Mutating a nanobody against a helix and loop of a bacterial protein

The chemical problem at this site was how to hold the end of a helix and the loop after it, a surface that mixes aromatic rings and acidic side chains with exposed backbone. Covering such a surface displaces water from polar groups, so a binder has to supply hydrogen-bond partners as well as a matching shape. The target was an RNA polymerase alpha subunit C-terminal domain-containing protein from Eubacteriales, and the binder was a 122-residue nanobody.

Target sequence: METYIKDLNLSAEVKAALSWTLQITKVSELEGLNYLTFANKCPKNCNALAIADELNALGYLYPPENEISVNDVPMSKRLQNVLMRNNILYLSQLSTHPKEEILKFRNMGENTMPELDSICEKYGIQIRSLASIKEAFDSCHFPATLHTIFFQNNIFCMDDFKHKNAHDLYAICQRDYALTMKTYYTLKKNGVMFEDWEDKYLFEILPKKKTSLIWQKYEISTVPQLPACNKQQLEEIISAFSELSEFIKL

Starting nanobody: EVQLVESGGGVVQPGGSLRLSCAASGFTIRYYIMYWYRQAAGIERELIASIIPNGTMTYADSVKGRFTISRDNSENTMYLQMNSLRAEDTGLYYCVKMNRRLPTPASPSDVWGQGTLVTVSS

This is the structural model for those sequences.
Amino acid sequence: METYIKDLNLSAEVKAALSWTLQITKVSELEGLNYLTFANKCPKNCNALAIADELNALGYLYPPENEISVNDVPMSKRLQNVLMRNNILYLSQLSTHPKEEILKFRNMGENTMPELDSICEKYGIQIRSLASIKEAFDSCHFPATLHTIFFQNNIFCMDDFKHKNAHDLYAICQRDYALTMKTYYTLKKNGVMFEDWEDKYLFEILPKKKTSLIWQKYEISTVPQLPACNKQQLEEIISAFSELSEFIKL
Amino acid sequence: EVQLVESGGGVVQPGGSLRLSCAASGFTIRYYIMYWYRQAAGIERELIASIIPNGTMTYADSVKGRFTISRDNSENTMYLQMNSLRAEDTGLYYCVKMNRRLPTPASPSDVWGQGTLVTVSS
Repeated sequence: METYIKDLNLSAEVKAALSWTLQITKVSELEGLNYLTFANKCPKNCNALAIADELNALGYLYPPENEISVNDVPMSKRLQNVLMRNNILYLSQLSTHPKEEILKFRNMGENTMPELDSICEKYGIQIRSLASIKEAFDSCHFPATLHTIFFQNNIFCMDDFKHKNAHDLYAICQRDYALTMKTYYTLKKNGVMFEDWEDKYLFEILPKKKTSLIWQKYEISTVPQLPACNKQQLEEIISAFSELSEFIKL
Repeated sequence: EVQLVESGGGVVQPGGSLRLSCAASGFTIRYYIMYWYRQAAGIERELIASIIPNGTMTYADSVKGRFTISRDNSENTMYLQMNSLRAEDTGLYYCVKMNRRLPTPASPSDVWGQGTLVTVSS
């Protein structure tokens, strides 16, 4: 039985924000969320704390455990207001925002940013920048959108690919084959070695349609991943993808 | 570490009163749905009272008018005031912290205390 947001004892303002702004119409869509993860979903024109408090009052949303609330940290009123306006309720949320984005918060500037830096140092919070990612991958000439994707996936330098395989890169690139191919060859050209790297992606061997199908069914994208499949899977692969038969030993 | 410790159980005569306490640590009680359950010998655990963050309370029909759930947010403690006790109120009383939203019955995956024994006998 589904419980709908419209049927709850919530203010009209909160109901509207949930349904129209956040596209949340059912209580089940709050599953697994807490105040922190909910705040991360809220655009800046949406008061995450006010909505979260109304949901909490009915038992539908809870604060995170083991997180430091902005309201519990000594800081200037101006800095506190800047953070709260941008739905930063907990210090750890700062690590998920690039420094460039934080610097663009309304009333964040040369007077408040040093205060924030001091707090982050005290509490062990690392704020990373897109500029540092761009610098770390300068030889690759990646577009800014890819630097943002790397940030979101905790890729801050070339060494962060050291223990990643082709499956991880495909996931990082949001399962976009063209982006994955371009990114892979650019990184390889610039000396990045992927774990279980061999010199062949399946898209180098298979037509695009078959590469997508083998990925969907077996979650493999490179020749070196084939030995991880069991014998039944390998027999199915040889049957459906005969182009790969020379790379498979039963 | 999330913990719940019940206390206040004991032996009491029919018509008597007891006040149970549930001391919470590792979380802030005011944000969570809290339950009292009881288990009599040979019977499934029974939900007897609940309180949600806005203070709304519910009671099983068997205890309405006799039991009162409450909490003290400054002490991080939940209470169950039990009046006009009857023999059928005998059992092991548990407090429970819900990790899921209403209207779900408590499950083994929620946080349960060890229980405090209430014996109502003449």

All structures and binding outcomes here were computed, and none was checked by experiment. Residues are numbered sequentially along each chain, without an antibody numbering scheme.

In the starting model, the binder's CDR1 lay against target Asn56, Gly59, Tyr62 and Pro63, while CDR2 covered the helix end from Asn56 to Gly59. In CDR3, Lys97 and Arg101 formed salt bridges with target Glu65 and Glu31, respectively.

1. With arginine in place of Tyr31 and proline in place of Arg101, predicted affinity rose, and this variant became the current lead. Arg31 kept the tyrosine's backbone hydrogen bond to target Asn56 and its contact with Pro63, adding hydrogen bonds to Tyr35 and Asn56 and a salt bridge with Asp53. Pro101 gave up the salt bridge to target Glu31 but lay along Tyr60, Leu61 and Tyr62. Binder Ile33 and Met98 also gained backbone hydrogen bonds to target Tyr62. Proline may have steadied CDR3 against the loop, though neither mutation was tested alone.

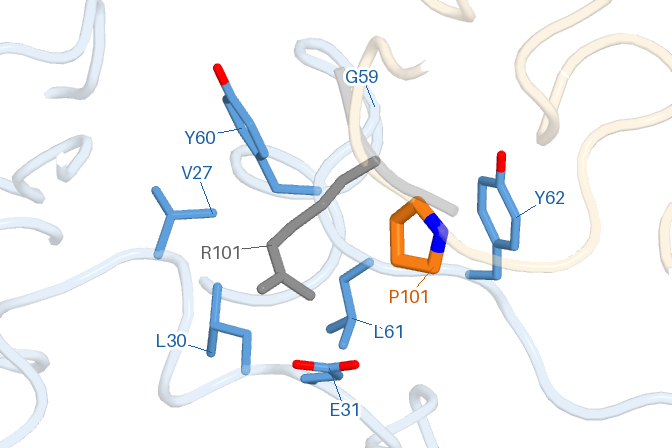
Proline in place of binder Arg101, with the old side chain gray, the new one orange and target residues, including Glu31, Tyr60, Leu61 and Tyr62, blue. Dashes in these pictures mark polar contacts in a single prediction; the text goes by what most predictions agree on, which may be fewer bonds.

2. Proline in place of Tyr32, with threonine in place of Pro101, was predicted to bind far worse. In the lead, Tyr32 rested against target Tyr62 and Pro63 and hydrogen-bonded to the Pro63 backbone, while Pro101 covered Tyr60 through Tyr62. The variant could not be placed reliably, so the loss of both grips on the loop was only a likely explanation.

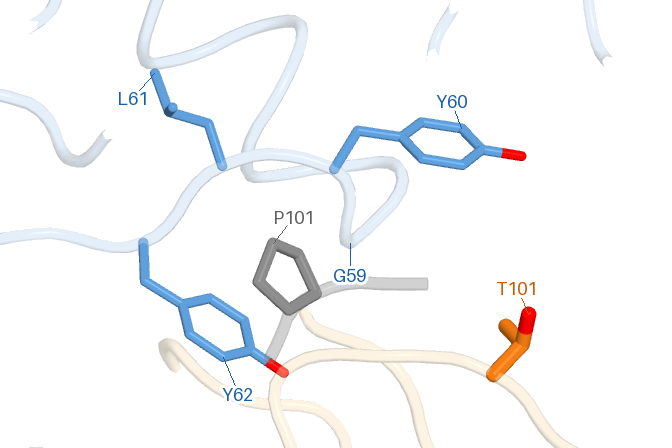
Threonine in place of binder Pro101, overlaid on the earlier pose beside target Gly59 through Tyr62.

3. Tyrosine in place of Ile52 and leucine in place of Arg100 were together expected to reduce affinity sharply. Ile52 had made a hydrophobic contact with target Leu58, and Arg100 a salt bridge with target Glu31. No dependable binding arrangement emerged. Leucine cannot pair with a carboxylate, and tyrosine may have been too bulky beside the helix, but the two effects could not be separated.

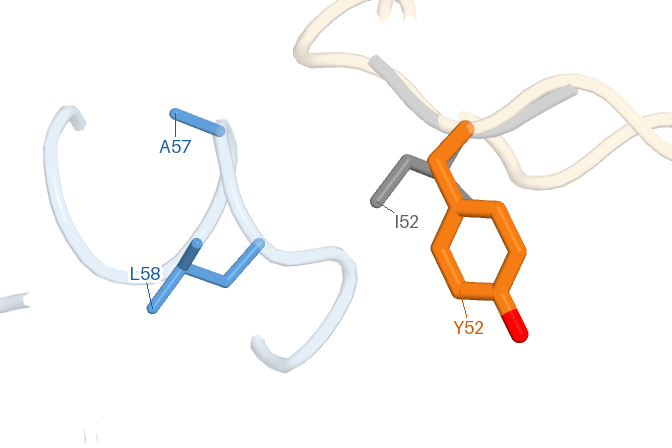
Tyrosine in place of binder Ile52, overlaid on the earlier pose near target Ala57 and Leu58.

4. Isoleucine in place of Met98 made predicted affinity fall steeply. The backbone of Met98 had hydrogen-bonded to target Tyr62, whereas Ile98 made no lasting contact. Binder Ile33 and Pro101 also lost their hold on Tyr62, and Pro53 left target Gly59. A side chain can matter even when the contact runs through the backbone: isoleucine branches close to the main chain and may have disturbed the local shape of CDR3.

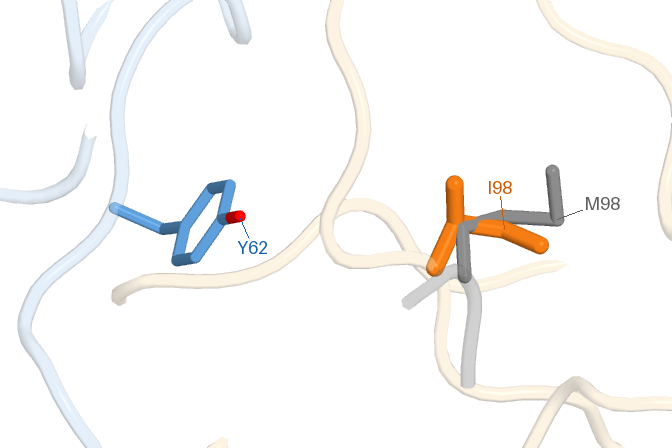
Isoleucine in place of binder Met98, shown with target Tyr62.

5. The variant with serine in place of Pro101 and valine in place of Leu102 was predicted to bind more weakly. Ser101 exchanged proline's packing along the target loop for hydrogen bonds to the backbone of target Leu30 and Leu33. Val102 still touched target Val27 and reached Glu31, but lacked leucine's contact with Tyr60 and its main-chain hydrogen bond with Gly59. Although binder Pro103 picked up Tyr60, Ile33 and Met98 lost their bonds to Tyr62. The new polar contacts apparently did not repay the looser hold on the loop.

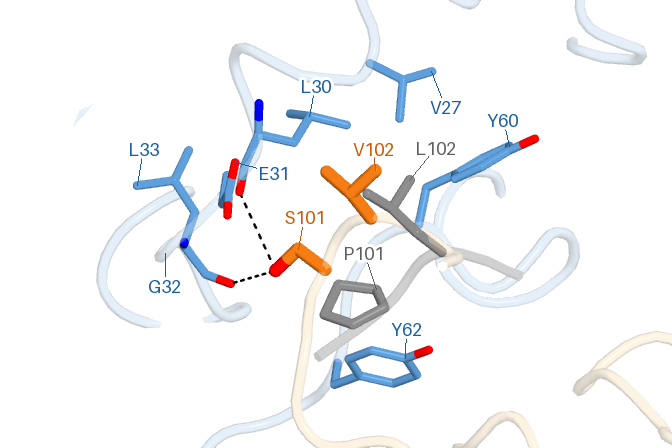
Serine in place of binder Pro101 and valine in place of Leu102, with target residues including Val27, Leu30, Glu31, Leu33 and Tyr60.

6. Threonine in place of Pro53 was predicted to diminish binding greatly. Pro53 had nestled against target Asn56, Ala57 and Gly59, where the helix ends, and the variant had no trustworthy pose. This single mutation suggested that the compact ring, or the backbone restraint it imposes on CDR2, suited that spot.

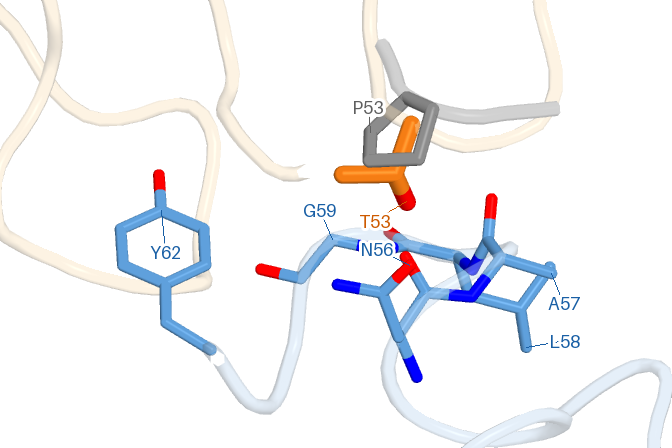
Threonine in place of binder Pro53, superimposed on the earlier pose with target Asn56 through Gly59 and Tyr62.

7. With threonine in place of Arg31 and phenylalanine in place of Pro101, the design was predicted to bind far more weakly. Its position on the target was uncertain. Threonine was probably too short to reproduce arginine's links to target Tyr35 and Asp53. Phenylalanine, though hydrophobic, may not have fitted where proline met target Tyr60, Leu61 and Tyr62.

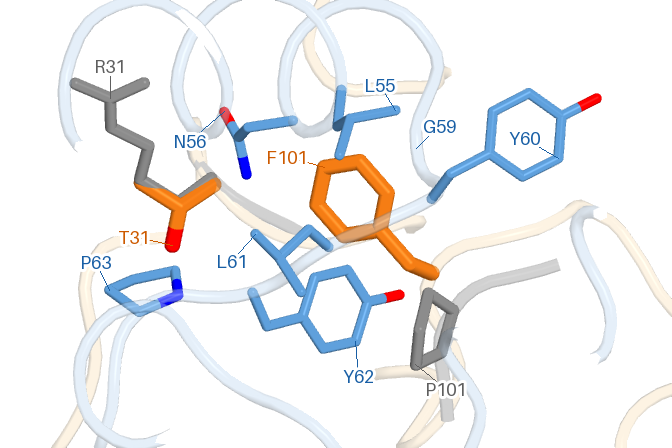
Threonine in place of binder Arg31 and phenylalanine in place of Pro101, overlaid on the earlier pose near target Asn56 and Gly59 through Pro63.

8. Leucine in place of Arg31, combined with tyrosine in place of Pro53, caused a large fall in predicted affinity. Again no convincing complex formed in the model. Leucine could not make arginine's polar side-chain contacts, and tyrosine put a large ring where proline had fitted the helix end. Given trial 6, losing Pro53 may have been enough.

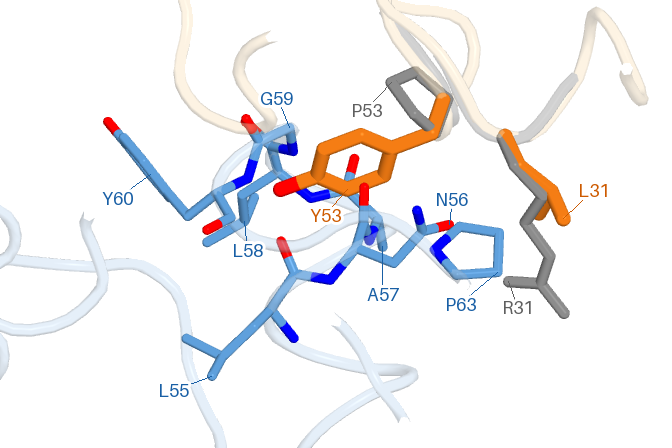
Leucine in place of binder Arg31 and tyrosine in place of Pro53, overlaid on the earlier pose with target Leu55 through Tyr60 and Pro63.

9. Glycine in place of Leu102 was predicted to boost binding, and it joined Arg31 and Pro101 in the current lead. Leucine's contacts with target Val27 and Tyr60 disappeared, but the main-chain hydrogen bond with Gly59 survived, and binder Pro103 settled against Tyr60. The backbone therefore seemed to be the useful part of position 102, and glycine may have let it sit with less strain.

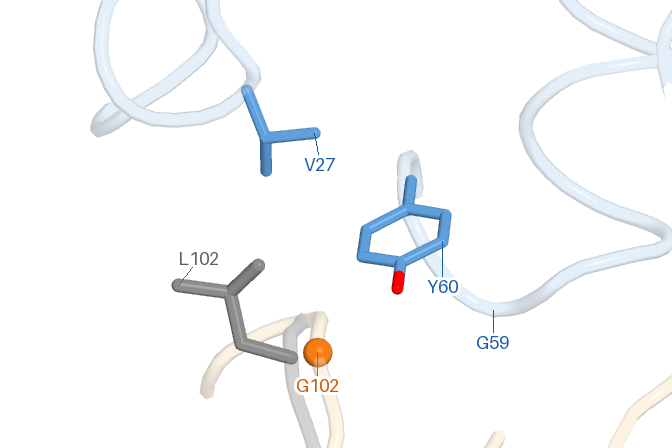
Glycine in place of binder Leu102, shown with target Val27, Gly59 and Tyr60.

10. Tyrosine in place of Arg31 and arginine in place of Thr104 gave a design predicted to bind more tightly, and both were carried forward in the current lead. Tyr31, the starting residue, kept the backbone bond to target Asn56 and the Pro63 contact but gave up arginine's polar network. Binder Tyr32 also lost its hydrogen bond to Pro63. Where Thr104 had made no persistent contact, Arg104 formed a salt bridge with target Glu31. That charge pair was a plausible source of the gain, though it was not isolated.

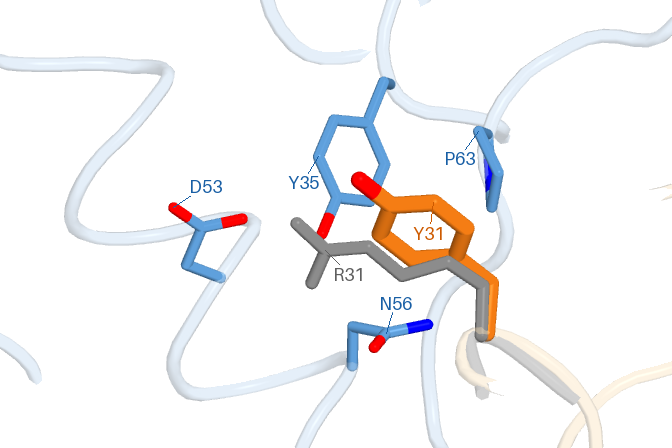
Tyrosine in place of binder Arg31, shown with target Tyr35, Asp53, Asn56 and Pro63.

11. Leucine in place of Tyr32 was expected to reduce affinity severely. The tyrosine had lain against target Tyr62 and Pro63, whereas leucine found no stable partner. The binder shifted, and Arg100 lost a backbone hydrogen bond to Tyr62. Flat aromatic rings pack well against proline and other rings, which a branched aliphatic side chain apparently could not imitate here.

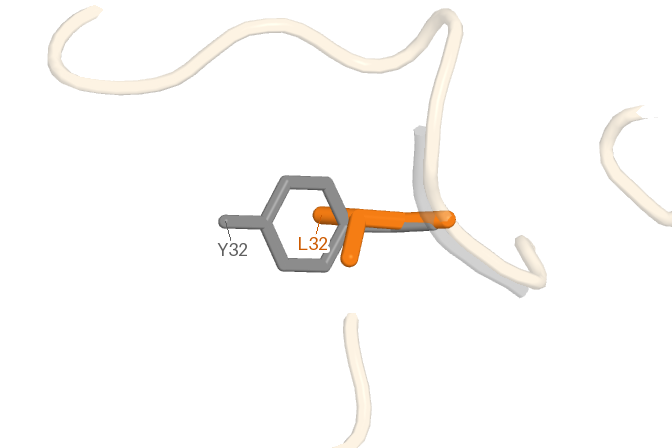
Leucine in place of binder Tyr32, with the previous binder superimposed on the new pose.

12. With alanine in place of Met98 and arginine in place of Pro101, predicted affinity fell. Ala98 only grazed target Tyr62, without methionine's backbone bond. Arg101 touched target Tyr60 and hydrogen-bonded to the backbones of Leu33 and Tyr60, but did not cover Leu61 and Tyr62 as proline had. Binder Tyr32 regained its bond to Pro63, while Ile33 lost its bond to Tyr62 and both Arg100 and Arg104 parted from Glu31. Another arginine in this already basic loop may have rearranged it, although the alanine could also have been responsible.

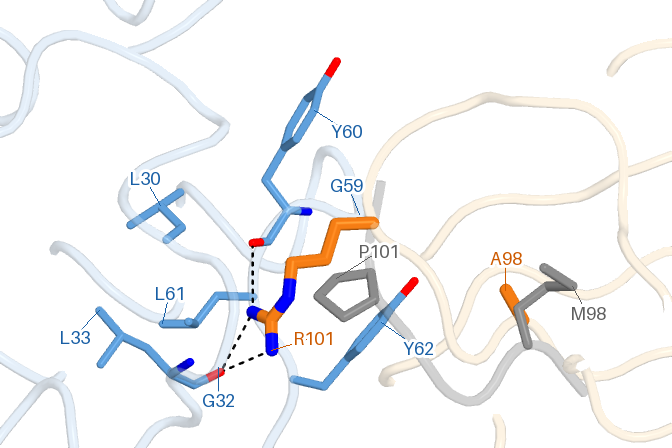
Alanine in place of binder Met98 and arginine in place of Pro101, with target residues including Leu33, Tyr60, Leu61 and Tyr62.

13. Methionine in place of Pro53, alongside histidine in place of Lys97, was predicted to bind much worse. Met53 kept contact with target Asn56 and Ala57 but not Gly59, and His97 replaced the salt bridge to target Glu65 with a hydrogen bond. Binder Ile33 and Met98 lost their bonds to Tyr62, and Asn54 lost a bond to the Ala57 backbone. New contacts from Tyr32 to target Pro63 and from Pro101 to Leu30 and Glu31 did not compensate. Poorer fit at the helix end and weaker charge pairing could both have contributed.

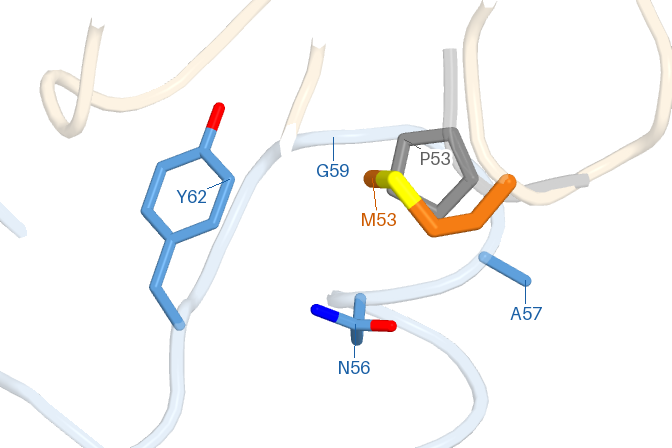
Methionine in place of binder Pro53, shown with target Asn56, Ala57, Gly59 and Tyr62.

14. Methionine in place of Arg30 and glycine in place of Tyr32 were predicted to diminish binding drastically. The model gave no reliable placement. Arg30 had only brushed target Asn56, so removing the ring that met Tyr62 and Pro63 was the likelier cause, in line with trial 11.

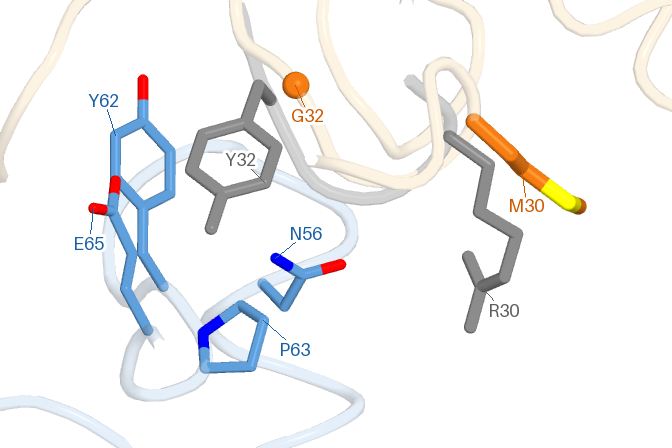
Methionine in place of binder Arg30 and glycine in place of Tyr32, overlaid on the earlier pose near target Asn56, Tyr62, Pro63 and Glu65.

15. Phenylalanine in place of Tyr32, with aspartate in place of Asn99, left predicted affinity about the same, so the lead stood. Phe32 preserved the packing against target Tyr62 and Pro63, suggesting that the ring mattered more than the hydroxyl. Asn99 had scarcely met Tyr62, while Asp99 brought a negative charge near target Glu65, and binder Arg100 lost its salt bridge to Glu31. Those apparent penalties did not show in the outcome, and the contacts did not explain why.

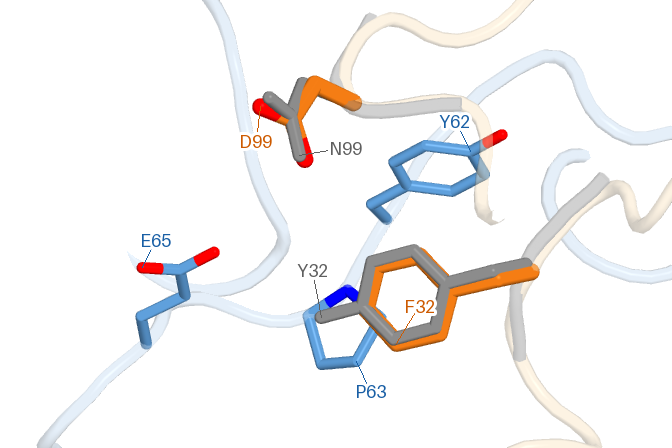
Phenylalanine in place of binder Tyr32 and aspartate in place of Asn99, with target Tyr62, Pro63 and Glu65.

16. A variant with aspartate in place of Asn54 and arginine in place of Pro103 was predicted to bind about as well as the lead and was not kept. Asp54 retained the packing and main-chain bond with target Ala57 but lost asparagine's additional bond to that backbone. Arg103 gave up proline's contact with target Tyr60 and found no steady replacement. Both lost contacts seemed dispensable.

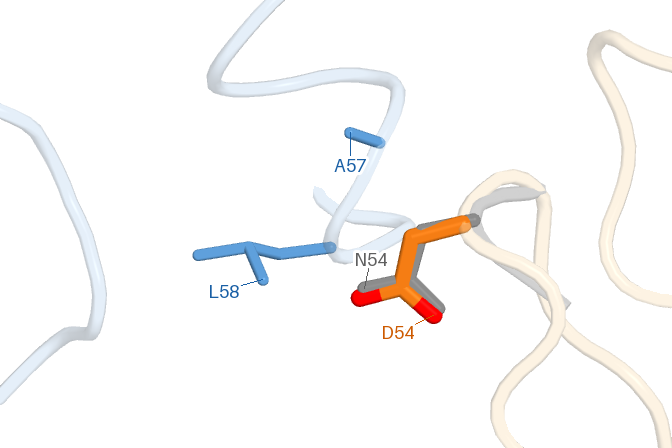
Aspartate in place of binder Asn54, shown with target Ala57 and Leu58.

17. Valine in place of Ile52 made no appreciable difference to predicted affinity, and the lead was unchanged. The shorter side chain left target Leu58 and only skimmed Ala57, while binder Arg100 lost its backbone bond to Tyr62. The position appeared to tolerate a slightly smaller aliphatic residue.

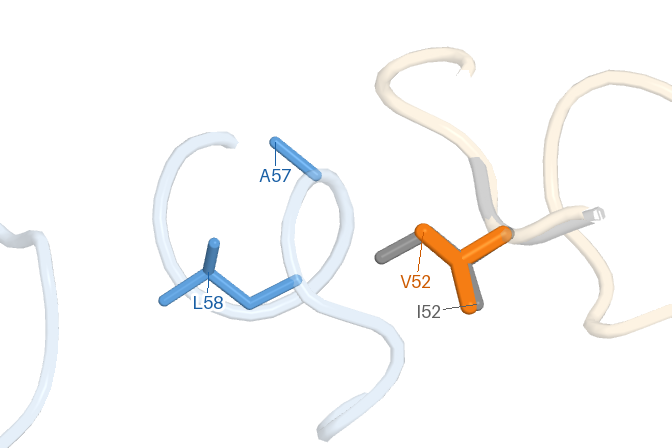
Valine in place of binder Ile52, shown with target Ala57 and Leu58.

The best design overall was the lead from trial 10, which differed from the start by Pro101, Gly102 and Arg104. It was predicted to bind far better than the starting nanobody, with a confidently modelled interface.

Final sequence: EVQLVESGGGVVQPGGSLRLSCAASGFTIRYYIMYWYRQAAGIERELIASIIPNGTMTYADSVKGRFTISRDNSENTMYLQMNSLRAEDTGLYYCVKMNRPGPRPASPSDVWGQGTLVTVSS

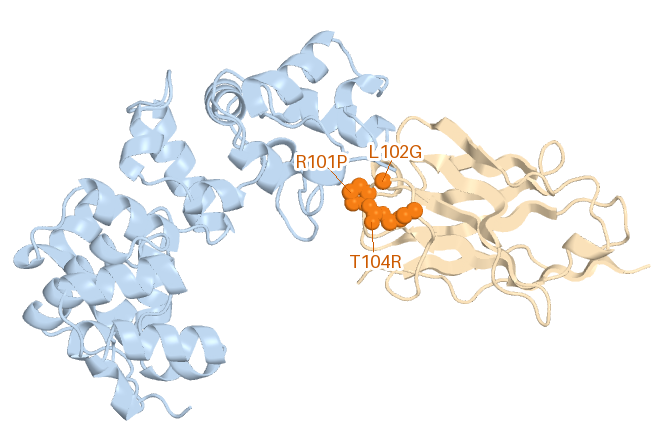
The whole final complex, with the target pale blue, the binder pale orange and the side chains that differ from the start as orange spheres.

For this target, the predictions favored a binder that followed the helix end and loop closely. That meant an aromatic ring at binder position 32 against target Tyr62 and Pro63, proline at 53 against the helix end, and methionine at 98. Further along CDR3, they favored proline at 101 over target Tyr60 through Tyr62, followed by glycine bonding to the Gly59 backbone. The best design also had basic side chains facing the target's acids, with Lys97 at Glu65 and Arg100 and Arg104 at Glu31, although none was tested alone.

Tyrosine and arginine both served at binder position 31, and positions 52, 54, 99 and 103 allowed some variation. The predictions argued against removing the ring at 32 or replacing Pro53, Met98 or, on the evidence of paired mutations, Pro101. They also disfavored disturbing the backbone hydrogen bonds from binder Ile33 and Met98 to target Tyr62: every variant seen to lose them was predicted to bind worse, whatever contacts it gained elsewhere.